# A minibinder against a Roadblock/LC7 domain

The binder covered the edge of a β-strand and the helices on either side of it in a Roadblock/LC7 domain protein from Boseongicola. This surface was largely nonpolar, with charged residues around its rim. No binding was measured for this account, and every structure and outcome is a prediction.

Target sequence: MDVTKALDQFRADVEGCDLAAFADLNTSMILCVSASTRHAQEELDALTETAAAVLDGAISEGAQSLIGGEKAQTAITMTPVDVRVYLRASPAKSEALICLCSPDADMAKIVARGSATLASIMAEG

Starting binder, 87 residues: NKMELKVLIFEDEDGNAVIYMRDIKKDDDITEDEEELFLNKLFKVLKKAFKKMKKKGKKSVVFEISLSLDGDDDEDGIEVEVKETDQ

Predicted structure:
């Protein structure tokens, strides 16, 4: 499947998602991005570095105290100005979907449709 | 059909809510629409949990959560079992 088309379709399906990016967590690189507005490269780089830090098991006392053998599969940060959703393809994979959405966006739809989109992209590999 | 996962909710340094989901297990035949329904119920539960966490003065809370479509007593048809783990 064309990754760009998959990301565009995801954003069309989920109202309020301004940006969806397919990235590799091991290299902290965005492989493909779909966005409704232009984003500075610095912003995109920061999002990818954050995704790698959040999903690759930055375990800290009191704040990120998930302890176990598998890495986090989904992380969500909710601020007054946006909702950021980070989805790992699977516990053993380094590919991820990064979503930057309105604070009013439907989180259940983001995660469900984002997971399906990511699975579709990975099935082509 | 059912979905199980472990959830960590915490407040970051800026006061923002952060949710971590791991060990996600779902039946092979769950549809995208069914998963969305489960997640809707899940996020309603987690929003209430975050408010309770803050009222108790806690910085984080961990849950083991199971959602199933066999919850005939709930208005949305989804039964939720929640086990909170002390931090």
């Amino acid at each position: 499947m064309d990754v760009t088309k998959a990301l565009d379709q995801f954003r069309a399906d989920v109202e309020g998602c301004d940006l969806a990016a397919f990235a590799d967590l091991n290299t902290s690189m965005i492989l493909c991005v779909s966005a409704s507005t232009r984003h500075a490269q610095e912003e995109l780089d920061a999002l990818t570095e954050t995704a790698a830090a959040v999903l690759d098991g930055a375990i800290s006392e009191g704040a990120q105290s998930l302890i176990g053998g598998e890495k986090a599969q989904t992380a969500i940060t909710m601020t007054p100005v946006d909702v950021r959703v980070y989805l790992r393809a699977s516990p053993a994979k380094s590919e991820a979907l990064i979503c930057l959405c309105s604070p009013d966006a439907d989180m259940a739809k983001i995660v469900a449709r984002g997971s399906a989109t990511l699975a579709s992209i990975m099935a082509e590999g | 059909n059912k979905m199980e996962l472990k959830v960590l909710i915490f407040e970051d340094e800026d006061g923002n809510a952060v949710i971590y989901m791991r060990d996600i297990k779902k039946d092979d035949d769950i549809t995208e629409d069914e998963e969305e329904l489960f997640l809707n119920k899940l996020f309603k539960v987690l929003k209430k949990a975050f408010k309770k966490m803050k009222k108790k003065g806690k910085k984080s809370v961990v849950f083991e959560i199971s959602l199933s479509l066999d919850g005939d007593d709930d208005e949305d048809g989804i039964e939720v079992e929640v086990k909170e783990t002390d931090q």

In the starting model, the binder's second strand paired with target Q73 to M78 through backbone hydrogen bonds. Its first strand rested on the target helix carrying A63 and L66, and its first helix lay along the target helix spanning M107 to A116. All mutations were made in the binder, each trial building on the current lead, which was initially the starting design.

## 1. Y20G + M21D

Y20G + M21D sent predicted binding far below that of the current lead. Binder Y20 had hydrogen-bonded to the backbone of target V54 and packed against V54, Q64 and A72, while binder M21 had paired with target Q73 and T74. The mutant could not be placed reliably on the target. Glycine and aspartate both favor β-structure poorly and may have weakened the pairing strand, although their effects could not be separated.

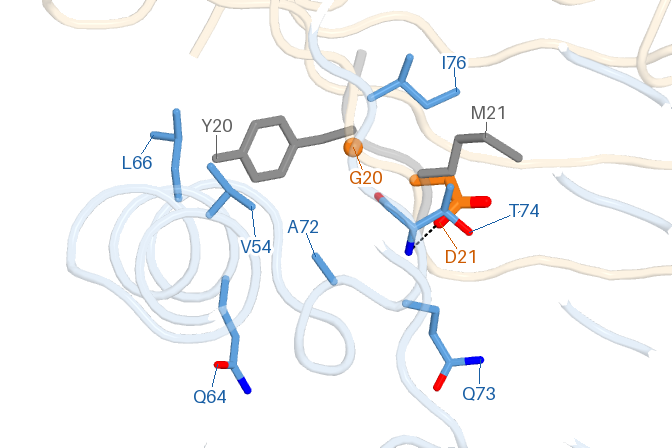
Y20G + M21D near target V54, Q64, A72, Q73 and T74, with old side chains in gray, new ones in orange and target residues in blue. Here and below, any dashes link polar atoms that lie close in one sampled model; a bond that most other predictions lack is treated as absent in the text.

## 2. M21Q

Here M21Q lowered predicted binding. Like methionine, the glutamine kept the backbone bonds to target Q73 and T74 and packed on T74, and binder L8 even gained contact with target I67. The contacts therefore did not explain the loss. A polar amide may simply have suited this site less well than methionine's nonpolar thioether.

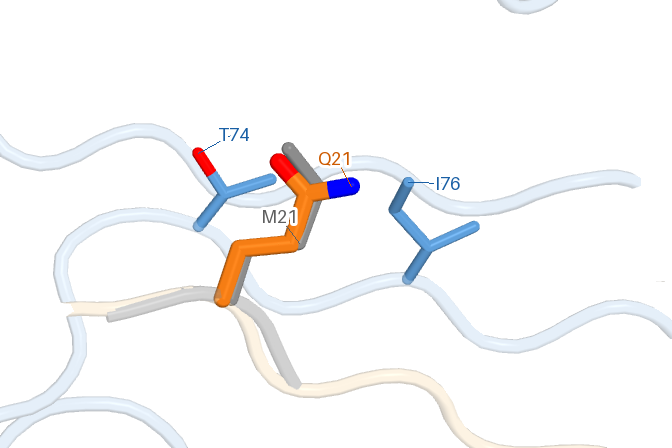
M21Q beside target T74 and I76.

## 3. K59R

K59R seemed not to matter for predicted binding. Neither lysine nor arginine made lasting contact with the target from this binder loop, and the charge was conserved. Elsewhere, binder R22 gained a hydrogen bond to the backbone of target G69, without evident benefit.

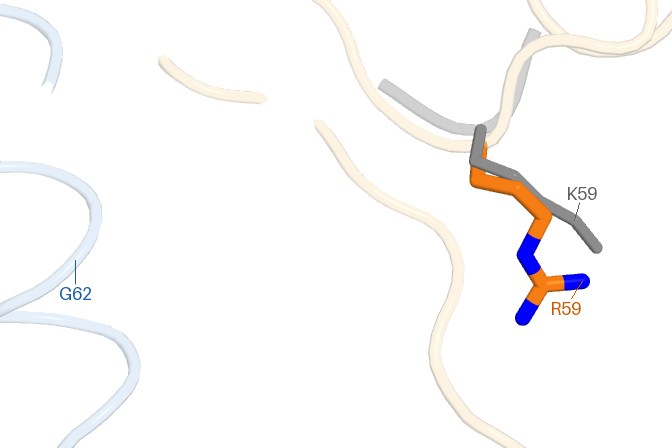
K59R with target G62.

## 4. Y20W

With Y20W, predicted binding was level with the current lead. Tryptophan retained the hydrogen bond to the backbone of target V54 and the contact with A72, but exchanged packing on V54 and Q64 for S60, A63, I67 and K71. Binder E32 lost its salt bridge to target R113. The larger ring was accommodated without a net gain.

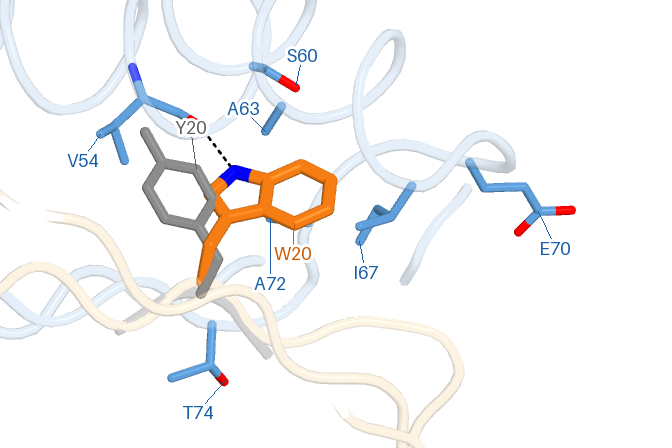
Y20W among target V54, S60, A63, I67 and A72.

## 5. F10Y

F10Y kept predicted binding steady. In the binder's first strand, phenylalanine had packed on target A63, whereas tyrosine only grazed target I59. That the contact could be given up so cheaply suggested a peripheral role for this ring.

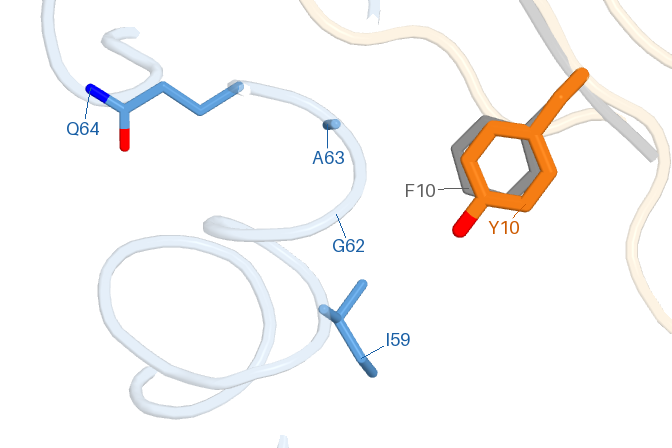
F10Y near target I59 and A63.

## 6. E36L

E36L appeared to make little difference to modelled binding. The glutamate, in the binder's first helix, had formed a salt bridge with target R113 but also lay near the like-charged D106. Leucine removed both interactions while preserving packing on target A108, K109 and A112. The lost attraction and the relieved repulsion may have roughly cancelled.

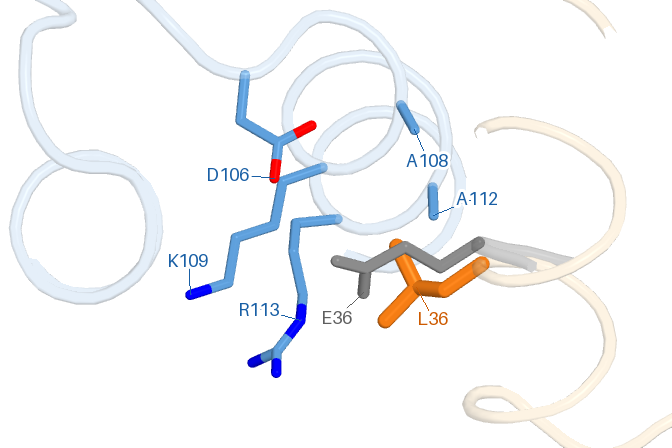
E36L facing target D106, A108, K109, A112 and R113.

## 7. R22E

For R22E, predicted binding was flat against the current lead. The arginine's hydrogen bond to the backbone of target I67 gave way to packing on I67 and E70, which put the new carboxylate near that of E70. Binder D23 and I24 lost their hydrogen bonds to target Q73, while new packing appeared on target L66, I67 and M78. These shifts apparently balanced out.

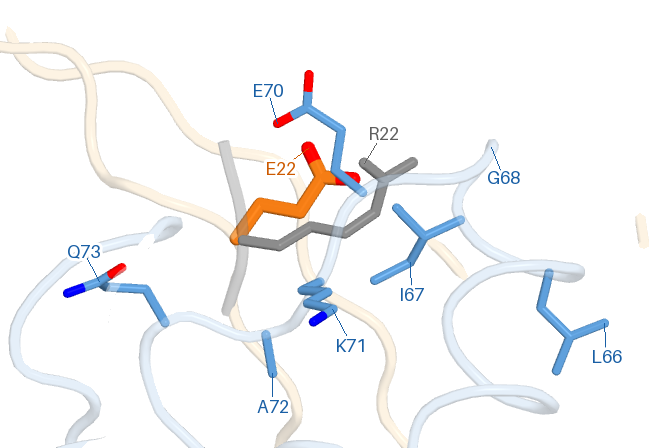
R22E beside target I67, E70 and Q73.

## 8. R22K

Here R22K left computed binding about the same. Lysine packed on target I67 and hydrogen-bonded to the backbone of G68 and E70 instead of I67, and binder D23 lost its bond to target Q73. This end of the pairing strand thus seemed to accept either charge, and the starting design remained the current lead.

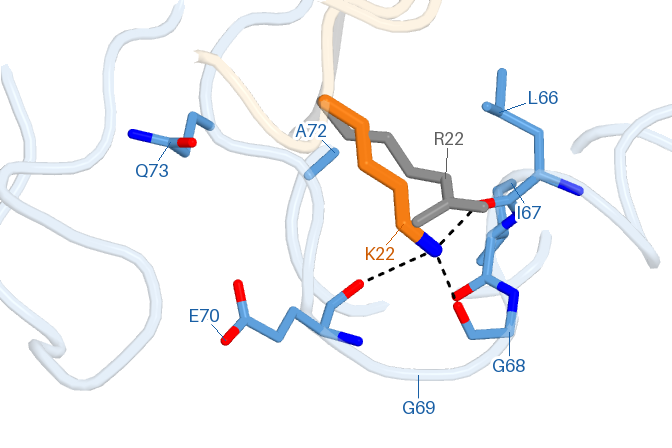
R22K beside target I67, G68 and E70.

## 9. E36I

E36I seemed to help predicted binding, and the mutant became the current lead. Isoleucine packed on target K109 and A112, giving up the glutamate's contact with A108, its salt bridge to R113 and its unfavorable proximity to D106. Binder I24 also lost contact with target Q73. Since leucine had removed the same charge to no advantage, the β-branched shape may have mattered, but the contacts did not show how.

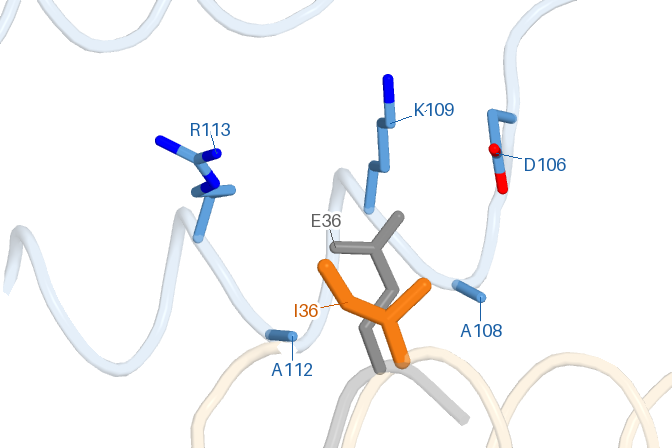
E36I facing target D106, A108, K109, A112 and R113.

## 10. A17E + E35R

A17E + E35R put predicted binding above the current lead, and both mutations were carried forward. Binder E17 kept alanine's backbone bond and packing with target M78, and binder R35 packed on target A112 as glutamate had. Elsewhere, binder F50 gained contact with target M78, and binder V62 with target L66. This added nonpolar packing may have contributed, but neither mutation could be credited alone.

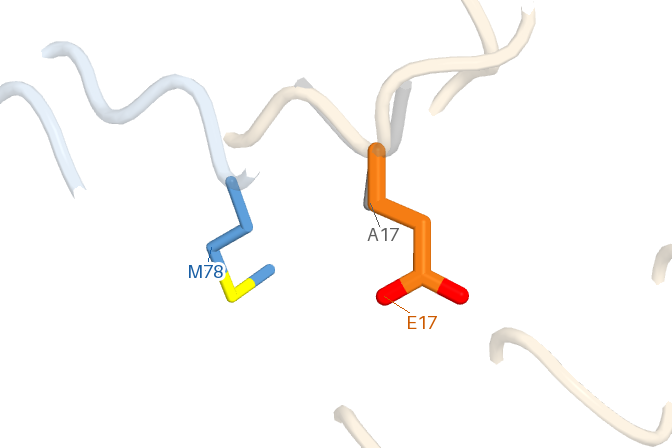
A17E beside target M78.

## 11. R35E + E64D

R35E + E64D lowered predicted binding. The restored glutamate at binder position 35 still packed on target A112, and position 64, in the binder's third strand, had no stable target contact with either side chain. Binder R22 made new contacts with the target loop from G68 to E70, but binder F10, N16 and F50 lost their packing on target I59, T77 and M78, respectively. Either the charge reversal or aspartate's poor fit to a strand could have been responsible.

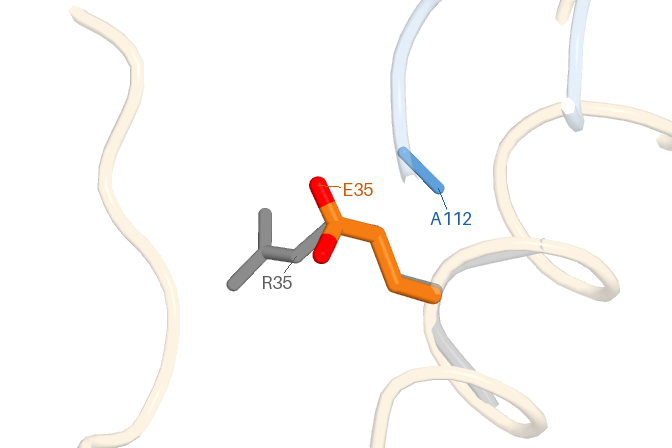
R35E beside target A112.

## 12. N40F

N40F had no apparent effect on predicted binding. The asparagine in the binder's first helix had packed on target A108, and the much larger phenylalanine only brushed it. The ring evidently found little additional surface to bury.

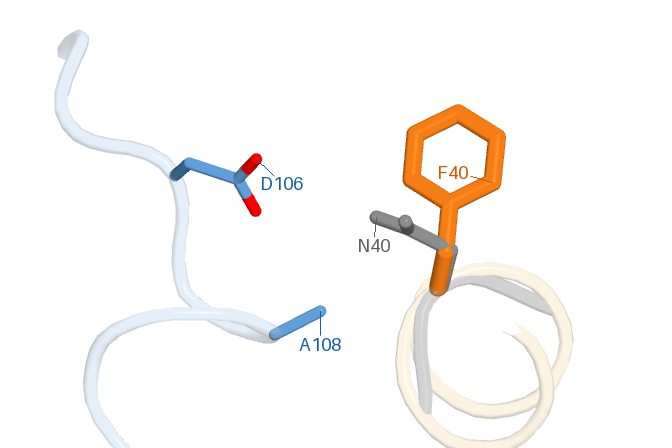
N40F near target D106 and A108.

## 13. L39K + V62T

With L39K + V62T, predicted binding fell below the current lead. Binder L39 had lain on target A108, V111 and A112, and lysine failed to keep the contact with A112. In the binder's third strand, threonine scarcely reached target L66, on which valine had packed. Binder N16, R35 and I36 also lost contacts. Both mutations placed polar groups against nonpolar surface, a plausible cost that could not be divided between them.

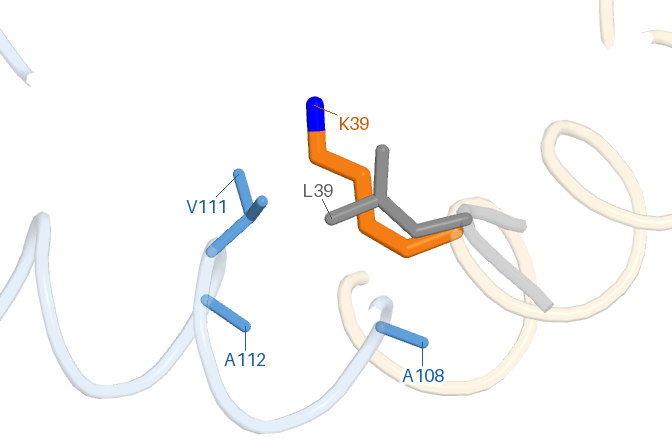
L39K against target A108, V111 and A112.

## 14. N40R

Here N40R held predicted binding steady. Arginine kept asparagine's packing on target A108 and added a salt bridge to D106, but also approached the positive K109. Binder N16 and F50 lost contact with target T77 and M78. With opposite charges so close together on the target, the new ion pair was probably offset by repulsion and lost packing.

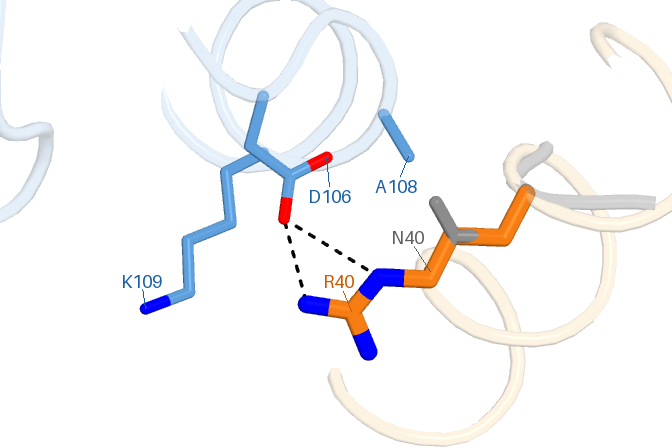
N40R among target D106, A108 and K109.

## 15. F43Y

F43Y seemed to hurt predicted binding. From the binder's first helix, phenylalanine had reached a nonpolar patch formed by target I76, M107, A108 and V111. Tyrosine retained only M107 and shifted onto M78, which lost its packing with binder I19 and F50. The hydroxyl was probably unwelcome in this patch, displacing the ring and disturbing its neighbors.

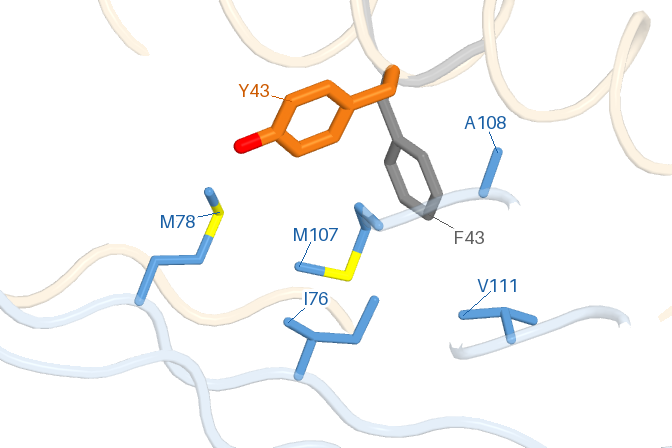
F43Y among target I76, M78, M107, A108 and V111.

## 16. K6N + R35A

For K6N + R35A, computed binding was on a par with the current lead. Asparagine in the binder's first strand packed on target I67, as lysine had. Alanine at binder position 35 largely gave up arginine's contact with target A112, and binder D23 gained packing on target Q73. Arginine therefore appeared dispensable, at least alongside K6N.

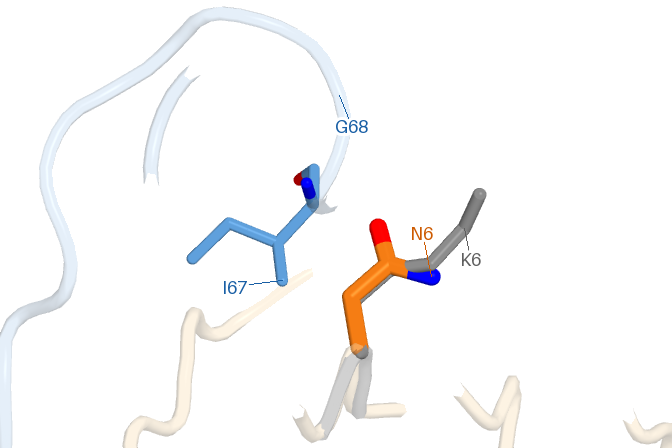
K6N near target I67 and G68.

## 17. E17Y + Y20T

E17Y + Y20T left predicted binding essentially unchanged. Tyrosine at binder position 17 kept the backbone bond to target M78 but not the packing. Binder Y20 had spanned target V54, I59, S60, A63, A72 and A75; threonine touched only A75 and lost the hydrogen bond to V54. The contacts did not explain this tolerance. Both incoming residues favor β-strands, so preserving the strand may have mattered more than the ring at position 20.

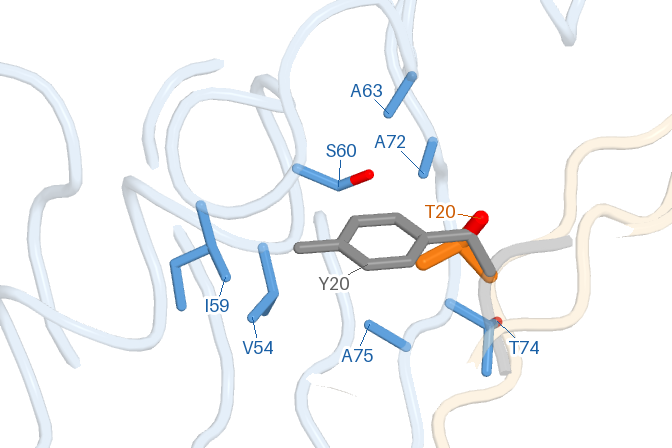
Y20T among target V54, I59, S60, A63, A72 and A75.

## 18. K6N + F50M

K6N + F50M seemed neutral for predicted binding. Asparagine again preserved the contact with target I67. In the binder's first helix, methionine lost the packing that F50 had made on target M78 and found no stable replacement, suggesting that this contact was not essential.

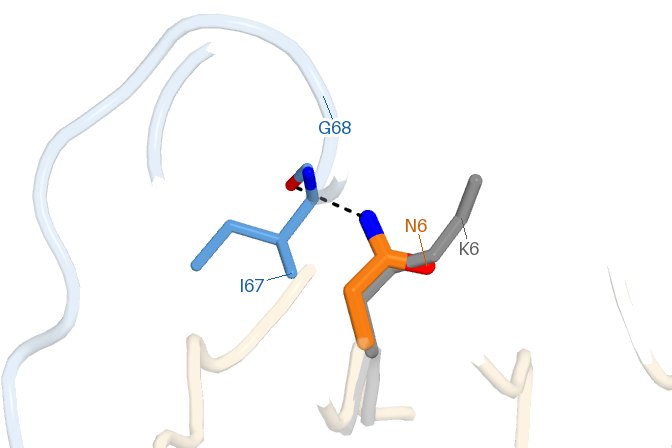
K6N beside target I67 and G68.

## 19. I36Y + F43I

With I36Y + F43I, predicted binding stayed level with the current lead. Binder Y36 left target A112, hydrogen-bonded to D106 and packed on D106, A108 and K109. Binder I43 kept contact with target M107 and A108 but, unlike phenylalanine, missed I76 and V111. Binder E32 gained packing on target A112 and A116. Gains along the helix may have compensated for the smaller side chain at position 43.

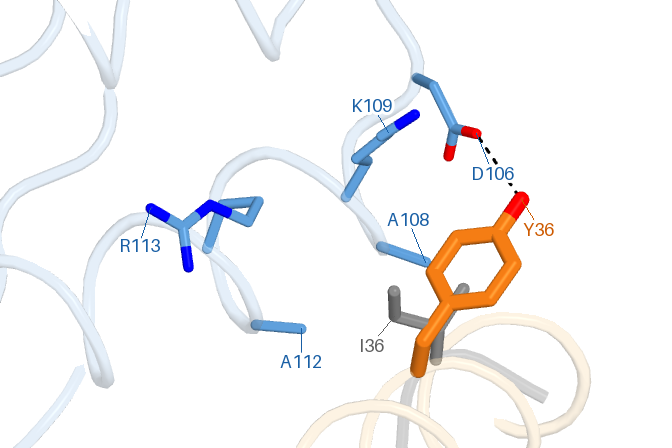
I36Y facing target D106, A108, K109, A112 and R113.

## What the target favored

The best design carried A17E, E35R and E36I. It was predicted to bind better than the starting design, with a confidently modelled interface.

Final sequence: NKMELKVLIFEDEDGNEVIYMRDIKKDDDITEDERILFLNKLFKVLKKAFKKMKKKGKKSVVFEISLSLDGDDDEDGIEVEVKETDQ

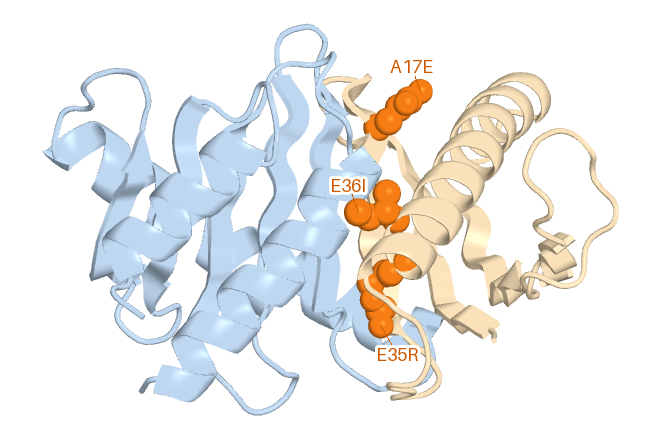
The final complex, with the target in pale blue, the binder in pale orange and side chains that differ from the start as orange spheres.

The predictions favored an intact strand pairing, with binder residues 17, 19 and 21 bonded to the backbone of target Q73 to M78. Binder position 21 preferred methionine to glutamine. Position 20 accepted tyrosine, tryptophan or, alongside E17Y, threonine, whereas glycine there combined with aspartate at 21 was the most damaging change.

Against the target's M107 to A116 helix, the models favored nonpolar side chains: isoleucine at binder position 36, leucine at 39 and phenylalanine at 43. The evidence for L39, as for binder V62 against target L66, came from a joint mutation. Binder positions 10, 22, 40 and 59 were permissive, and neither extra bulk nor a new salt bridge at 40 brought a gain.

The predictions argued against a hydroxyl on binder F43, polar replacements at 39 and 62 together, the pairing of E35 with D64, and strand-weakening residues in the segment that met the target's exposed backbone.